A binder for this site must cover exposed nonpolar side chains, chiefly leucines and a tryptophan presented on helices, while accommodating the polar and charged groups around them. The target is a DUF4143 domain-containing protein from Bacteroidales, possibly represented by a single domain, and the binder is an 84-residue helical minibinder. Every structure and every effect on binding described here is computed, not measured.

Target sequence: MLLENLVAIQLFRIYGHDFDNGRVFFYHDGYEVDFYIPDDELAIQVSCSLRDEETRKRETEALQKLPHRLSCRRRLILTYDEEETISDKHGTIEVLPVWKWLLEVTQ

Starting binder sequence: MTVEERAERLRAARARLGDLLPGSDSIIAGAASLSDDELDRLRDVGAIMLRDIERENPGALTEEDVRDYLDALAEFVEAVKASR

In silico complex, binder last:
């Protein structure tokens, strides 16, 4: 099943526990970005693998379009076991295995 | 422990962990770059991932499977720390 559900649970633990709902968003307007966190200017795509070229293109292009609409300080693709840095005109997109991301966000 | 004994411990811990869940290879490959503090927190990360597997696949993991994985992860963490 999907890493997206695991990621959502952790994001709501971090950001959605406070009084102000609306700290974690789904972006959907011609393309999709799974999570956007305005407070950190953080965009996250979740995909078990980027080995499929159509999937890789869709996930990467969405994160390349998003900075035209929303401020992005960090753009992540969370995967099961892939790690990569993708450079573009907006900076970098980090591809991380979800276990590394979990180390960053849990204590 | 001797250098040889620590190396054997690490090899055995890698093999055990790799046999238990298909995604462990990424953790095993990346562990060398983690601080001791990050290694200690990796146990909690393992528990989170197991809870996700159980939630998405009810009945896929027995209590023994969960215990075996967490024990293997704990031993792997200690073996990596001991090798430094």
């Amino acid at each position: 099943m999907l890493l997206e559900n695991l990621v959502a649970i952790q994001l709501f633990r971090i950001y959605g526990h406070d009084f102000d709902n609306g700290r974690v968003f789904f972006y959907h307007d011609g393309y999709e970005v799974d999570f956007y966190i305005p407070d950190d200017e953080l965009a996250i795509q979740v995909s078990c693998s980027l080995r499929d070229e159509e999937t890789r293109k869709r996930e990467t292009e969405a994160l390349q379009k998003l900075p035209h609409r929303l401020s992005c300080r960090r753009r992540l693709i969370l995967t099961y076991d892939e790690e990569e840095t993708i450079s573009d005109k907006h900076g970098t997109i980090e591809v991380l295995p979800v276990w590394k991301w979990l180390l960053e966000v849990t204590q | 422990m001797t250098v040889e004994e620590r190396a054997e411990r690490l090899r055995a811990a890698r093999a055990r962990l790799g046999d238990l869940l298909p995604g462990s290879d990424s953790i095993i490959a990346g562990a060398a770059s983690l601080s001791d503090d990050e290694l200690d927190r990796l146990r909690d990360v393992g528990a989170i991932m197991l809870r996700d597997i159980e939630r998405e696949n009810p009945g896929a993991l027995t209590e023994e499977d969960v215990r075996d994985y967490l024990d293997a992860l704990a031993e792997f963490v200690e073996a990596v720390k001991a090798s430094r």

The binder's third helix runs across target L6, W99, L102 and L103, while its second helix and a loop also reach W99. All mutations are in the binder. Each variant is built on and compared with the template, the best design up to that point.

The first variant is E38→Y + V45→Q, both in helix 3. E38 grazes target L103, while V45 rests on target W99, L102 and L103. Predicted target engagement is greatly reduced, and no reliable bound arrangement emerges. A polar amide plausibly suits the nonpolar surroundings of V45 poorly, but the two mutations cannot be separated.

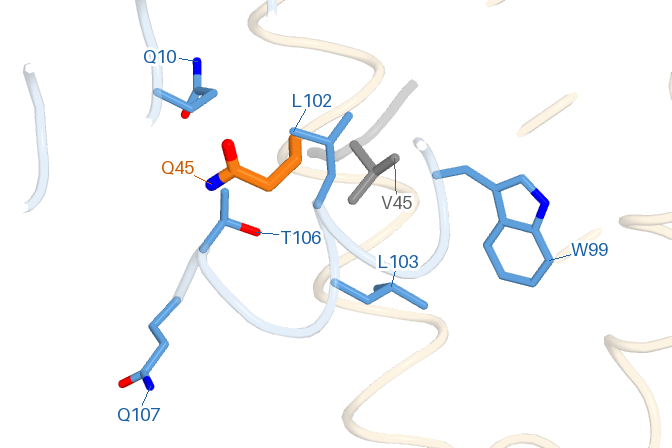
V45→Q, overlaid on the template's pose, near target W99, L102 and L103, with the old side chain gray, the new one orange and target residues blue. Each close-up shows one of several predicted models, with close polar atoms joined by dashes; only those that persist from model to model count as bonds in the text.

E38→Q + L42→M alters the same edge residue and a helix 3 leucine that lies against target W99 and L103. The pair renders the binder much less potent in the prediction, leaving its placement uncertain. Loss of the branched leucine shape or of the glutamate's charge could be responsible.

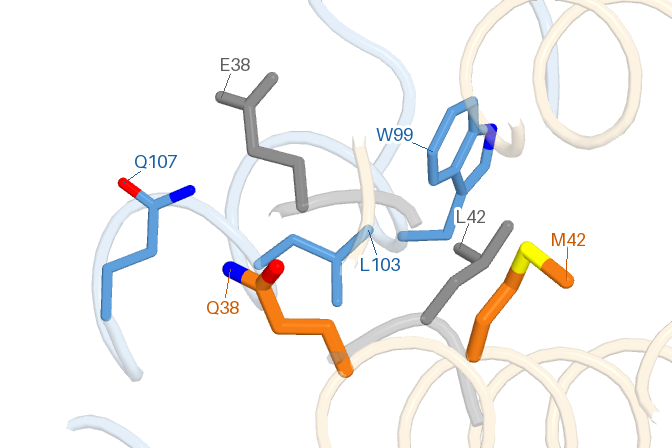
L42→M and E38→Q with target W99, L103 and Q107.

R41→V + M49→W changes two helix 3 residues. R41 hydrogen-bonds to the backbone of target L103 and T106 and touches Q107, and M49 contacts target L102. Under these mutations, predicted binding is far worse, with no dependable model of the complex. Valine lacks arginine's side-chain donors and tryptophan may be too bulky, so either could contribute.

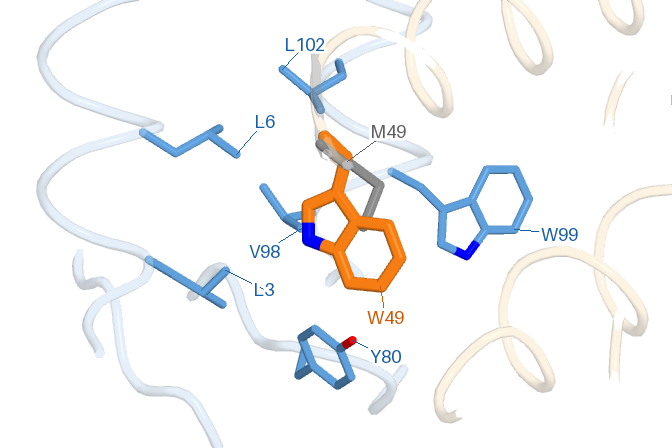
M49→W, overlaid on the template's pose, near target L6, V98, W99 and L102.

I27→M replaces a helix 2 residue that leans on target W99. The computed effect on binding is essentially null, and the template is retained. Methionine keeps the W99 contact, suggesting that this position accepts a flexible nonpolar chain as readily as a branched one.

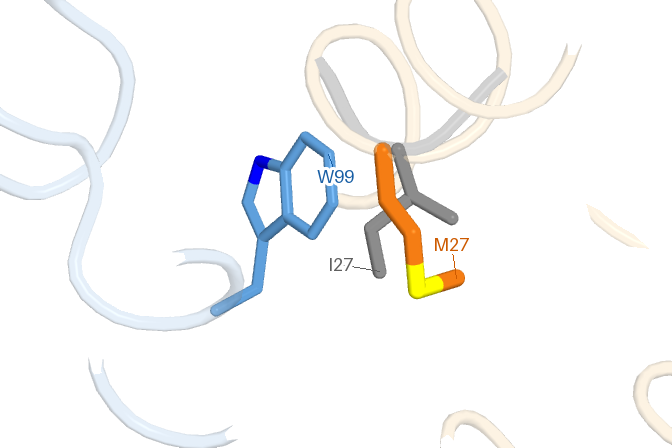
I27→M beside target W99.

M49→F changes the methionine that meets target L102. This form is predicted to perform far worse than the template and finds no convincing position on the target. Since phenylalanine is also nonpolar, the likely difficulty is shape: a rigid ring cannot bend into a space as methionine can.

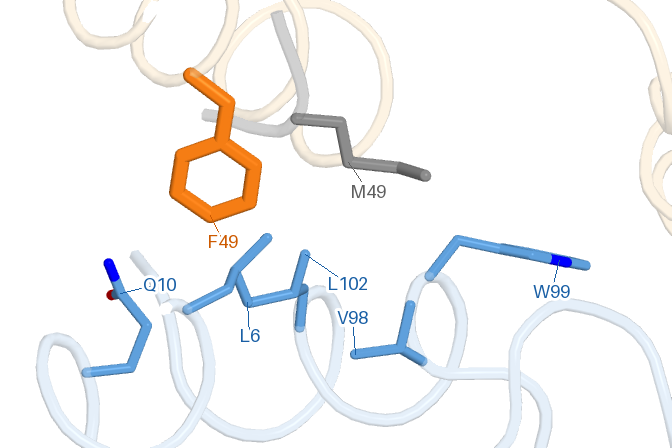
M49→F, overlaid on the template's pose, near target L6, V98, W99 and L102.

E56→Q removes the charge from a helix 3 residue that hydrogen-bonds to target N5. Modelled target engagement is comparable to that of the template, which stays in place. Q56 touches target L2 and no longer shows the N5 bond, so that bond appears dispensable or is offset by the new contact.

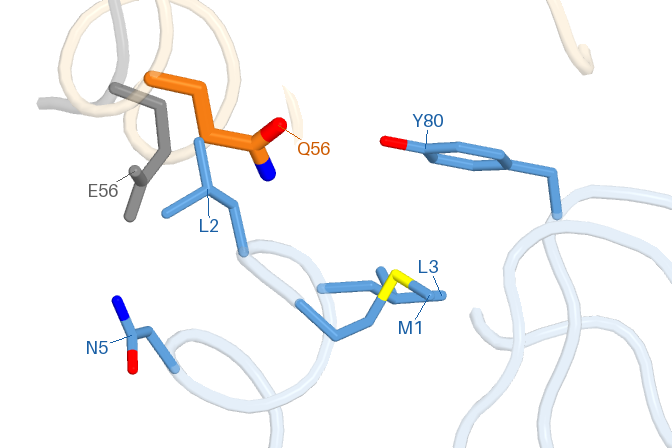
E56→Q near target L2 and N5.

R41→Y + I48→V replaces the backbone-bonding arginine and shortens a helix 3 isoleucine that touches target L6 and L102. Together they render the binder far less potent by prediction, and the complex is not modelled with confidence. Lost hydrogen bonds, thinner nonpolar packing or both may account for this.

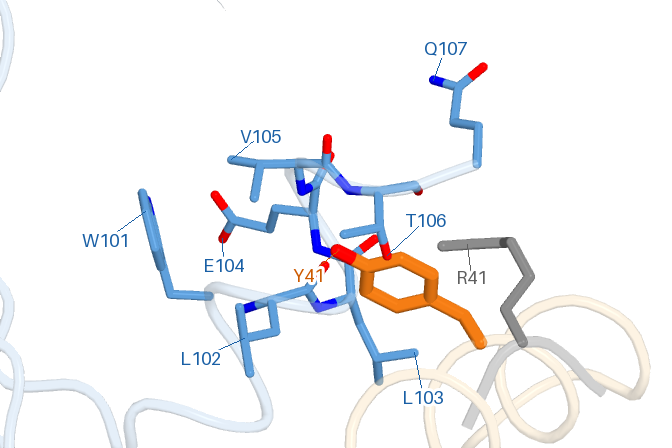
R41→Y, overlaid on the template's pose, near target L103, T106 and Q107.

D52→Y substitutes a helix 3 aspartate lying against target L6. Under this mutation, binding is expected to be much worse, and no trustworthy bound structure results. An aromatic ring might seem a good partner for leucine, but there may be too little room for one between the helices.

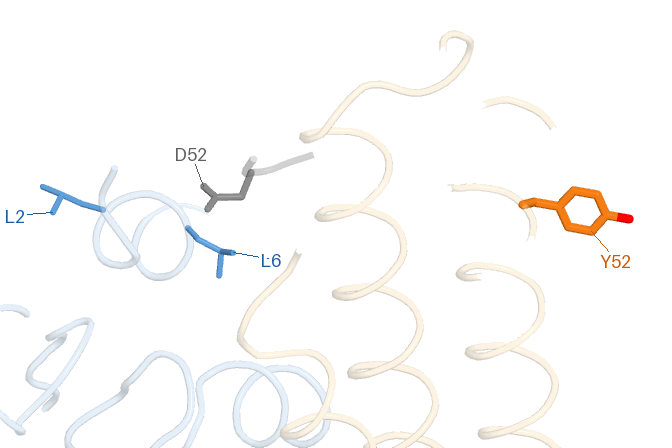
D52→Y, overlaid on the template's pose, near target L2 and L6.

L34→F changes a loop residue that nestles against target W99 and L103. The predicted effect is strongly unfavorable, with the binder's position left unresolved. The side chain remains hydrophobic, which suggests that the larger, flatter ring fits where leucine sat only poorly.

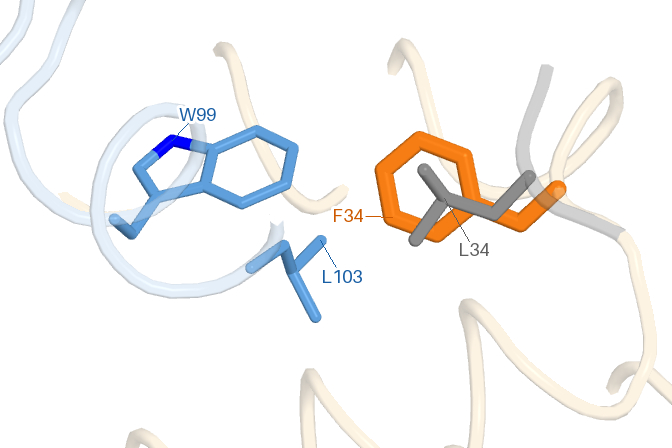
L34→F, overlaid on the template's pose, near target W99 and L103.

L42→Y + M49→E alters the leucine on target W99 and L103 and the methionine on target L102. Against the target, this form performs far worse than the template in the calculation and yields no credible complex. Added bulk at 42 and a carboxylate against nonpolar surface at 49 are both plausible causes.

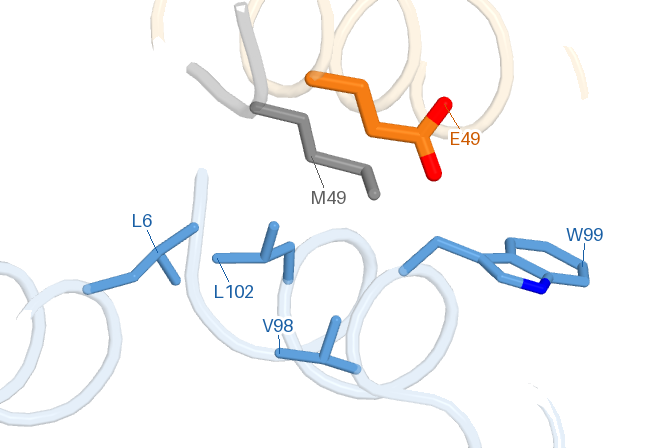
M49→E, overlaid on the template's pose, near target V98, W99 and L102.

E38→V changes only the glutamate that brushes target L103. Predicted engagement falls sharply, and the binding geometry becomes uncertain. So slight a contact does not explain the result, although valine's low helix propensity may matter. The sensitivity of this position also cautions against blaming V45→Q or L42→M for the earlier pairs, which both altered E38.

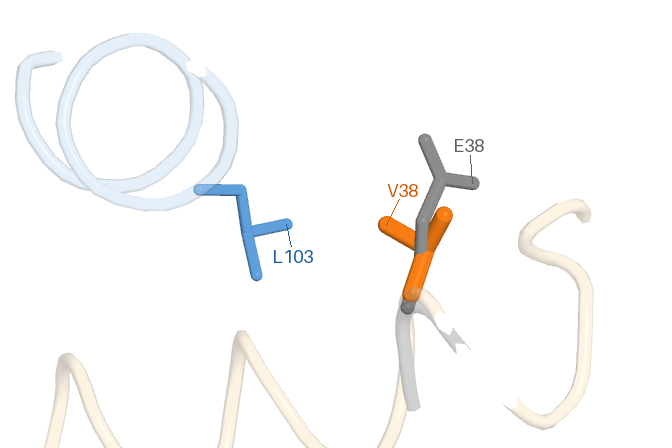
E38→V, overlaid on the template's pose, beside target L103.

G23→P + I53→V changes a loop glycine that scarcely reaches target Y80 and a helix 3 isoleucine with no persistent target contact. The pair renders the binder more potent in the prediction, and this variant becomes the template. P23 now sits against target D81, while V53 still makes no regular contact. Proline may stiffen the loop and add contact surface, but neither mutation is tested alone.

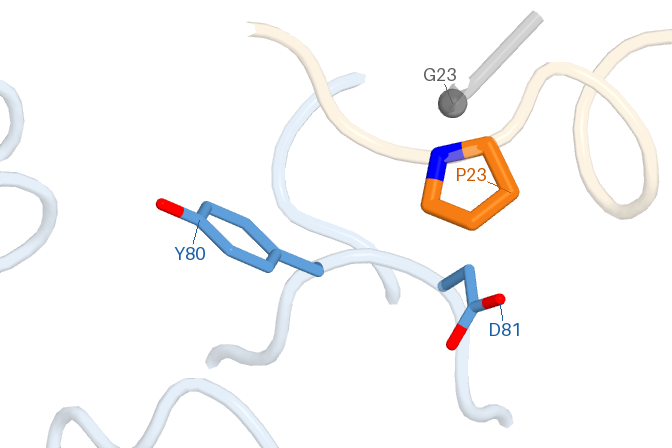
G23→P with target Y80 and D81.

R41→E reverses the charge of the arginine, which in the new template bonds to the backbone of target L103 and lies against L103 and Q107. Under this mutation, predicted binding is worse. E41 only skims target L103, T106 and Q107, and its carboxylate cannot donate to a backbone carbonyl. Elsewhere, binder S26 gains hydrogen bonds to target D81, but binder D25 comes close to that same negative residue. The lost arginine contacts and this repulsion probably outweigh the gains.

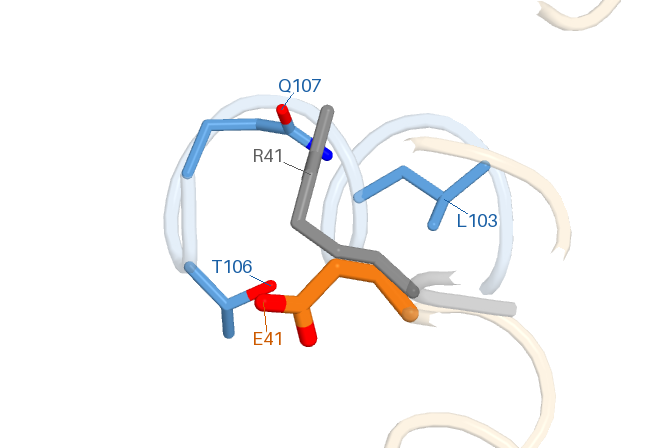
R41→E with target L103, T106 and Q107.

S26→L replaces a helix 2 serine that touches target D81 and hydrogen-bonds to target W99. The computed effect is highly unfavorable, and no well-defined complex is obtained. Leucine has no hydroxyl for that bond and probably crowds a small, partly polar space.

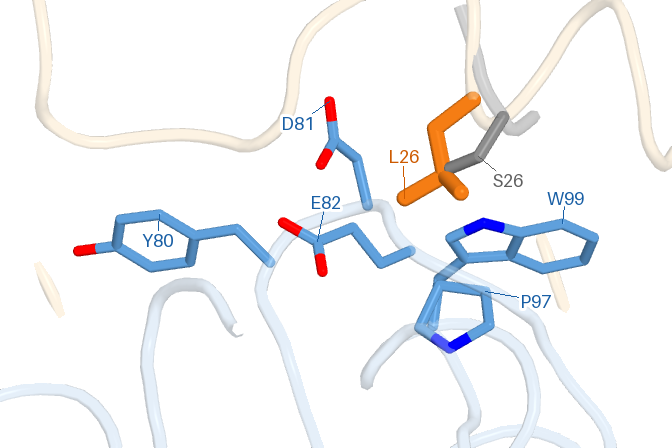
S26→L, overlaid on the template's pose, near target D81, P97 and W99.

R41→Y, now on its own, again replaces the arginine bonded to the target L103 backbone. This form is predicted to perform far worse than the template, with no reliable placement. Tyrosine's rigid ring presumably cannot bring a donor to where arginine does. The earlier pairing with I48→V therefore says little about position 48.

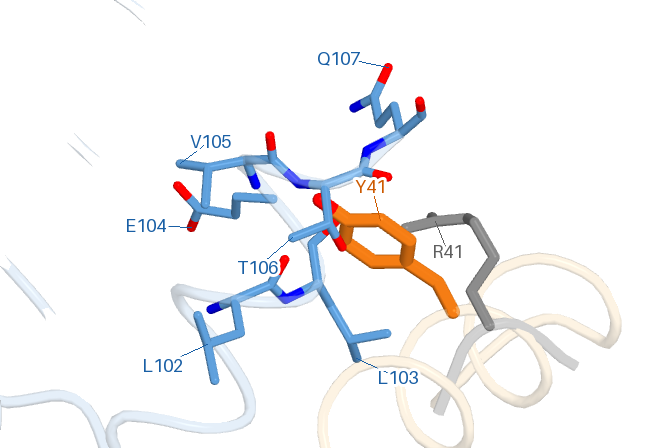
R41→Y, overlaid on the template's pose, near target L103, T106 and Q107.

R41→P puts proline in place of the same arginine, beside target L103 and Q107. Modelled engagement is much reduced, and the bound orientation is undetermined. Proline offers no hydrogen-bond donor and may also distort helix 3, which carries much of the interface.

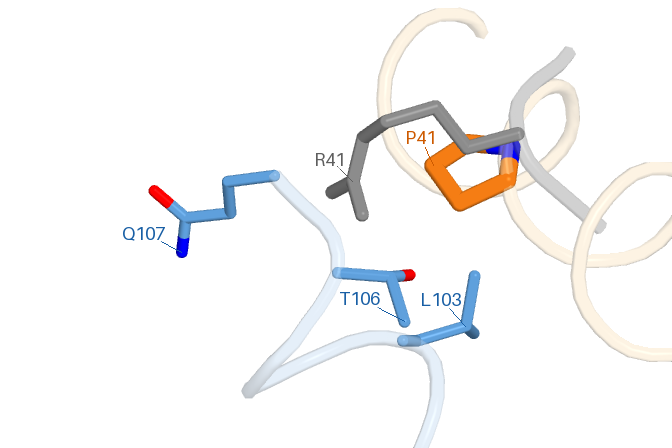
R41→P, overlaid on the template's pose, near target L103, T106 and Q107.

D52→S shortens and neutralizes the aspartate facing target L6. It renders the binder more potent by prediction and is carried forward in the template along with P23 and V53. S52 still contacts L6, so the gain may come from removing a charge that is costly to shield from water beside leucine. Taken with D52→Y, this suggests a preference for a small, neutral side chain.

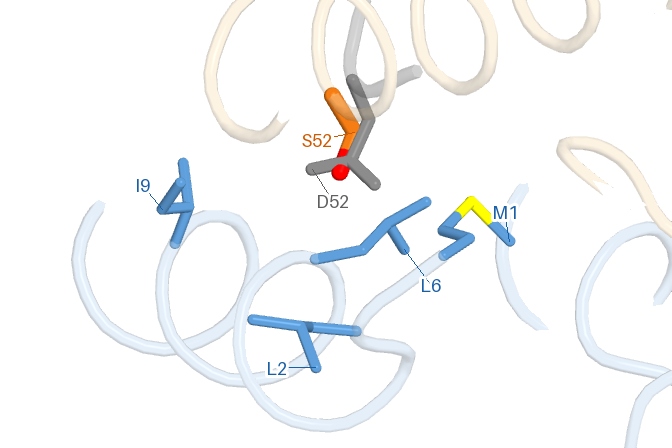
D52→S near target L2, L6 and I9.

I27→M + M49→F combines changes to the residues touching target W99 and L102, respectively. Under this pair, predicted binding is far worse, and no convincing complex forms in the model. On the starting design, I27→M alone is neutral and M49→F alone is very damaging, so phenylalanine is the probable cause.

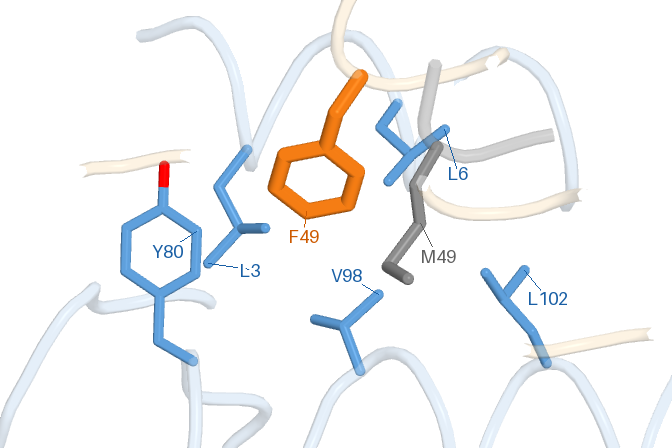
M49→F near target L6, V98 and L102.

The best design overall carries G23→P + I53→V + D52→S. It is predicted to bind far better than the starting design, and its interface is modelled with confidence.

Final binder sequence: MTVEERAERLRAARARLGDLLPPSDSIIAGAASLSDDELDRLRDVGAIMLRSVERENPGALTEEDVRDYLDALAEFVEAVKASR

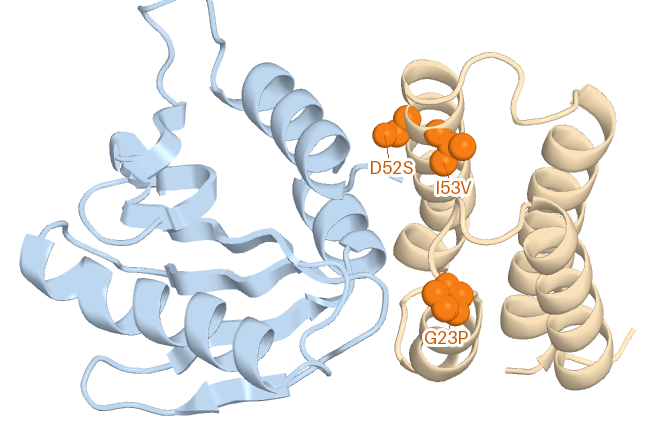
The final complex, with the target pale blue, the binder pale orange and side chains that differ from the start shown as orange spheres.

For this target, the predictions favor closely fitted aliphatic side chains over W99, L102 and L103, supplied by binder I27, L34, L42, V45, I48 and M49. Methionine is tolerated at 27, but phenylalanine is strongly disfavored at 34 and 49. Positions 42, 45 and 48 are changed only in pairs, so their individual requirements remain uncertain.

Around this core, the predictions favor a small hydroxyl side chain at binder position 26 to bond with target W99, arginine at 41 to reach the target L103 backbone, and a small neutral residue at 52 against target L6. Proline at 23, against target D81, is favored in combination with valine at 53. Position 56 accepts glutamate or glutamine, whereas E38 is best retained despite its marginal contact. The changes to avoid, by these calculations, are aromatic bulk at 34, 49 or 52, leucine at 26, valine at 38 and replacement of R41.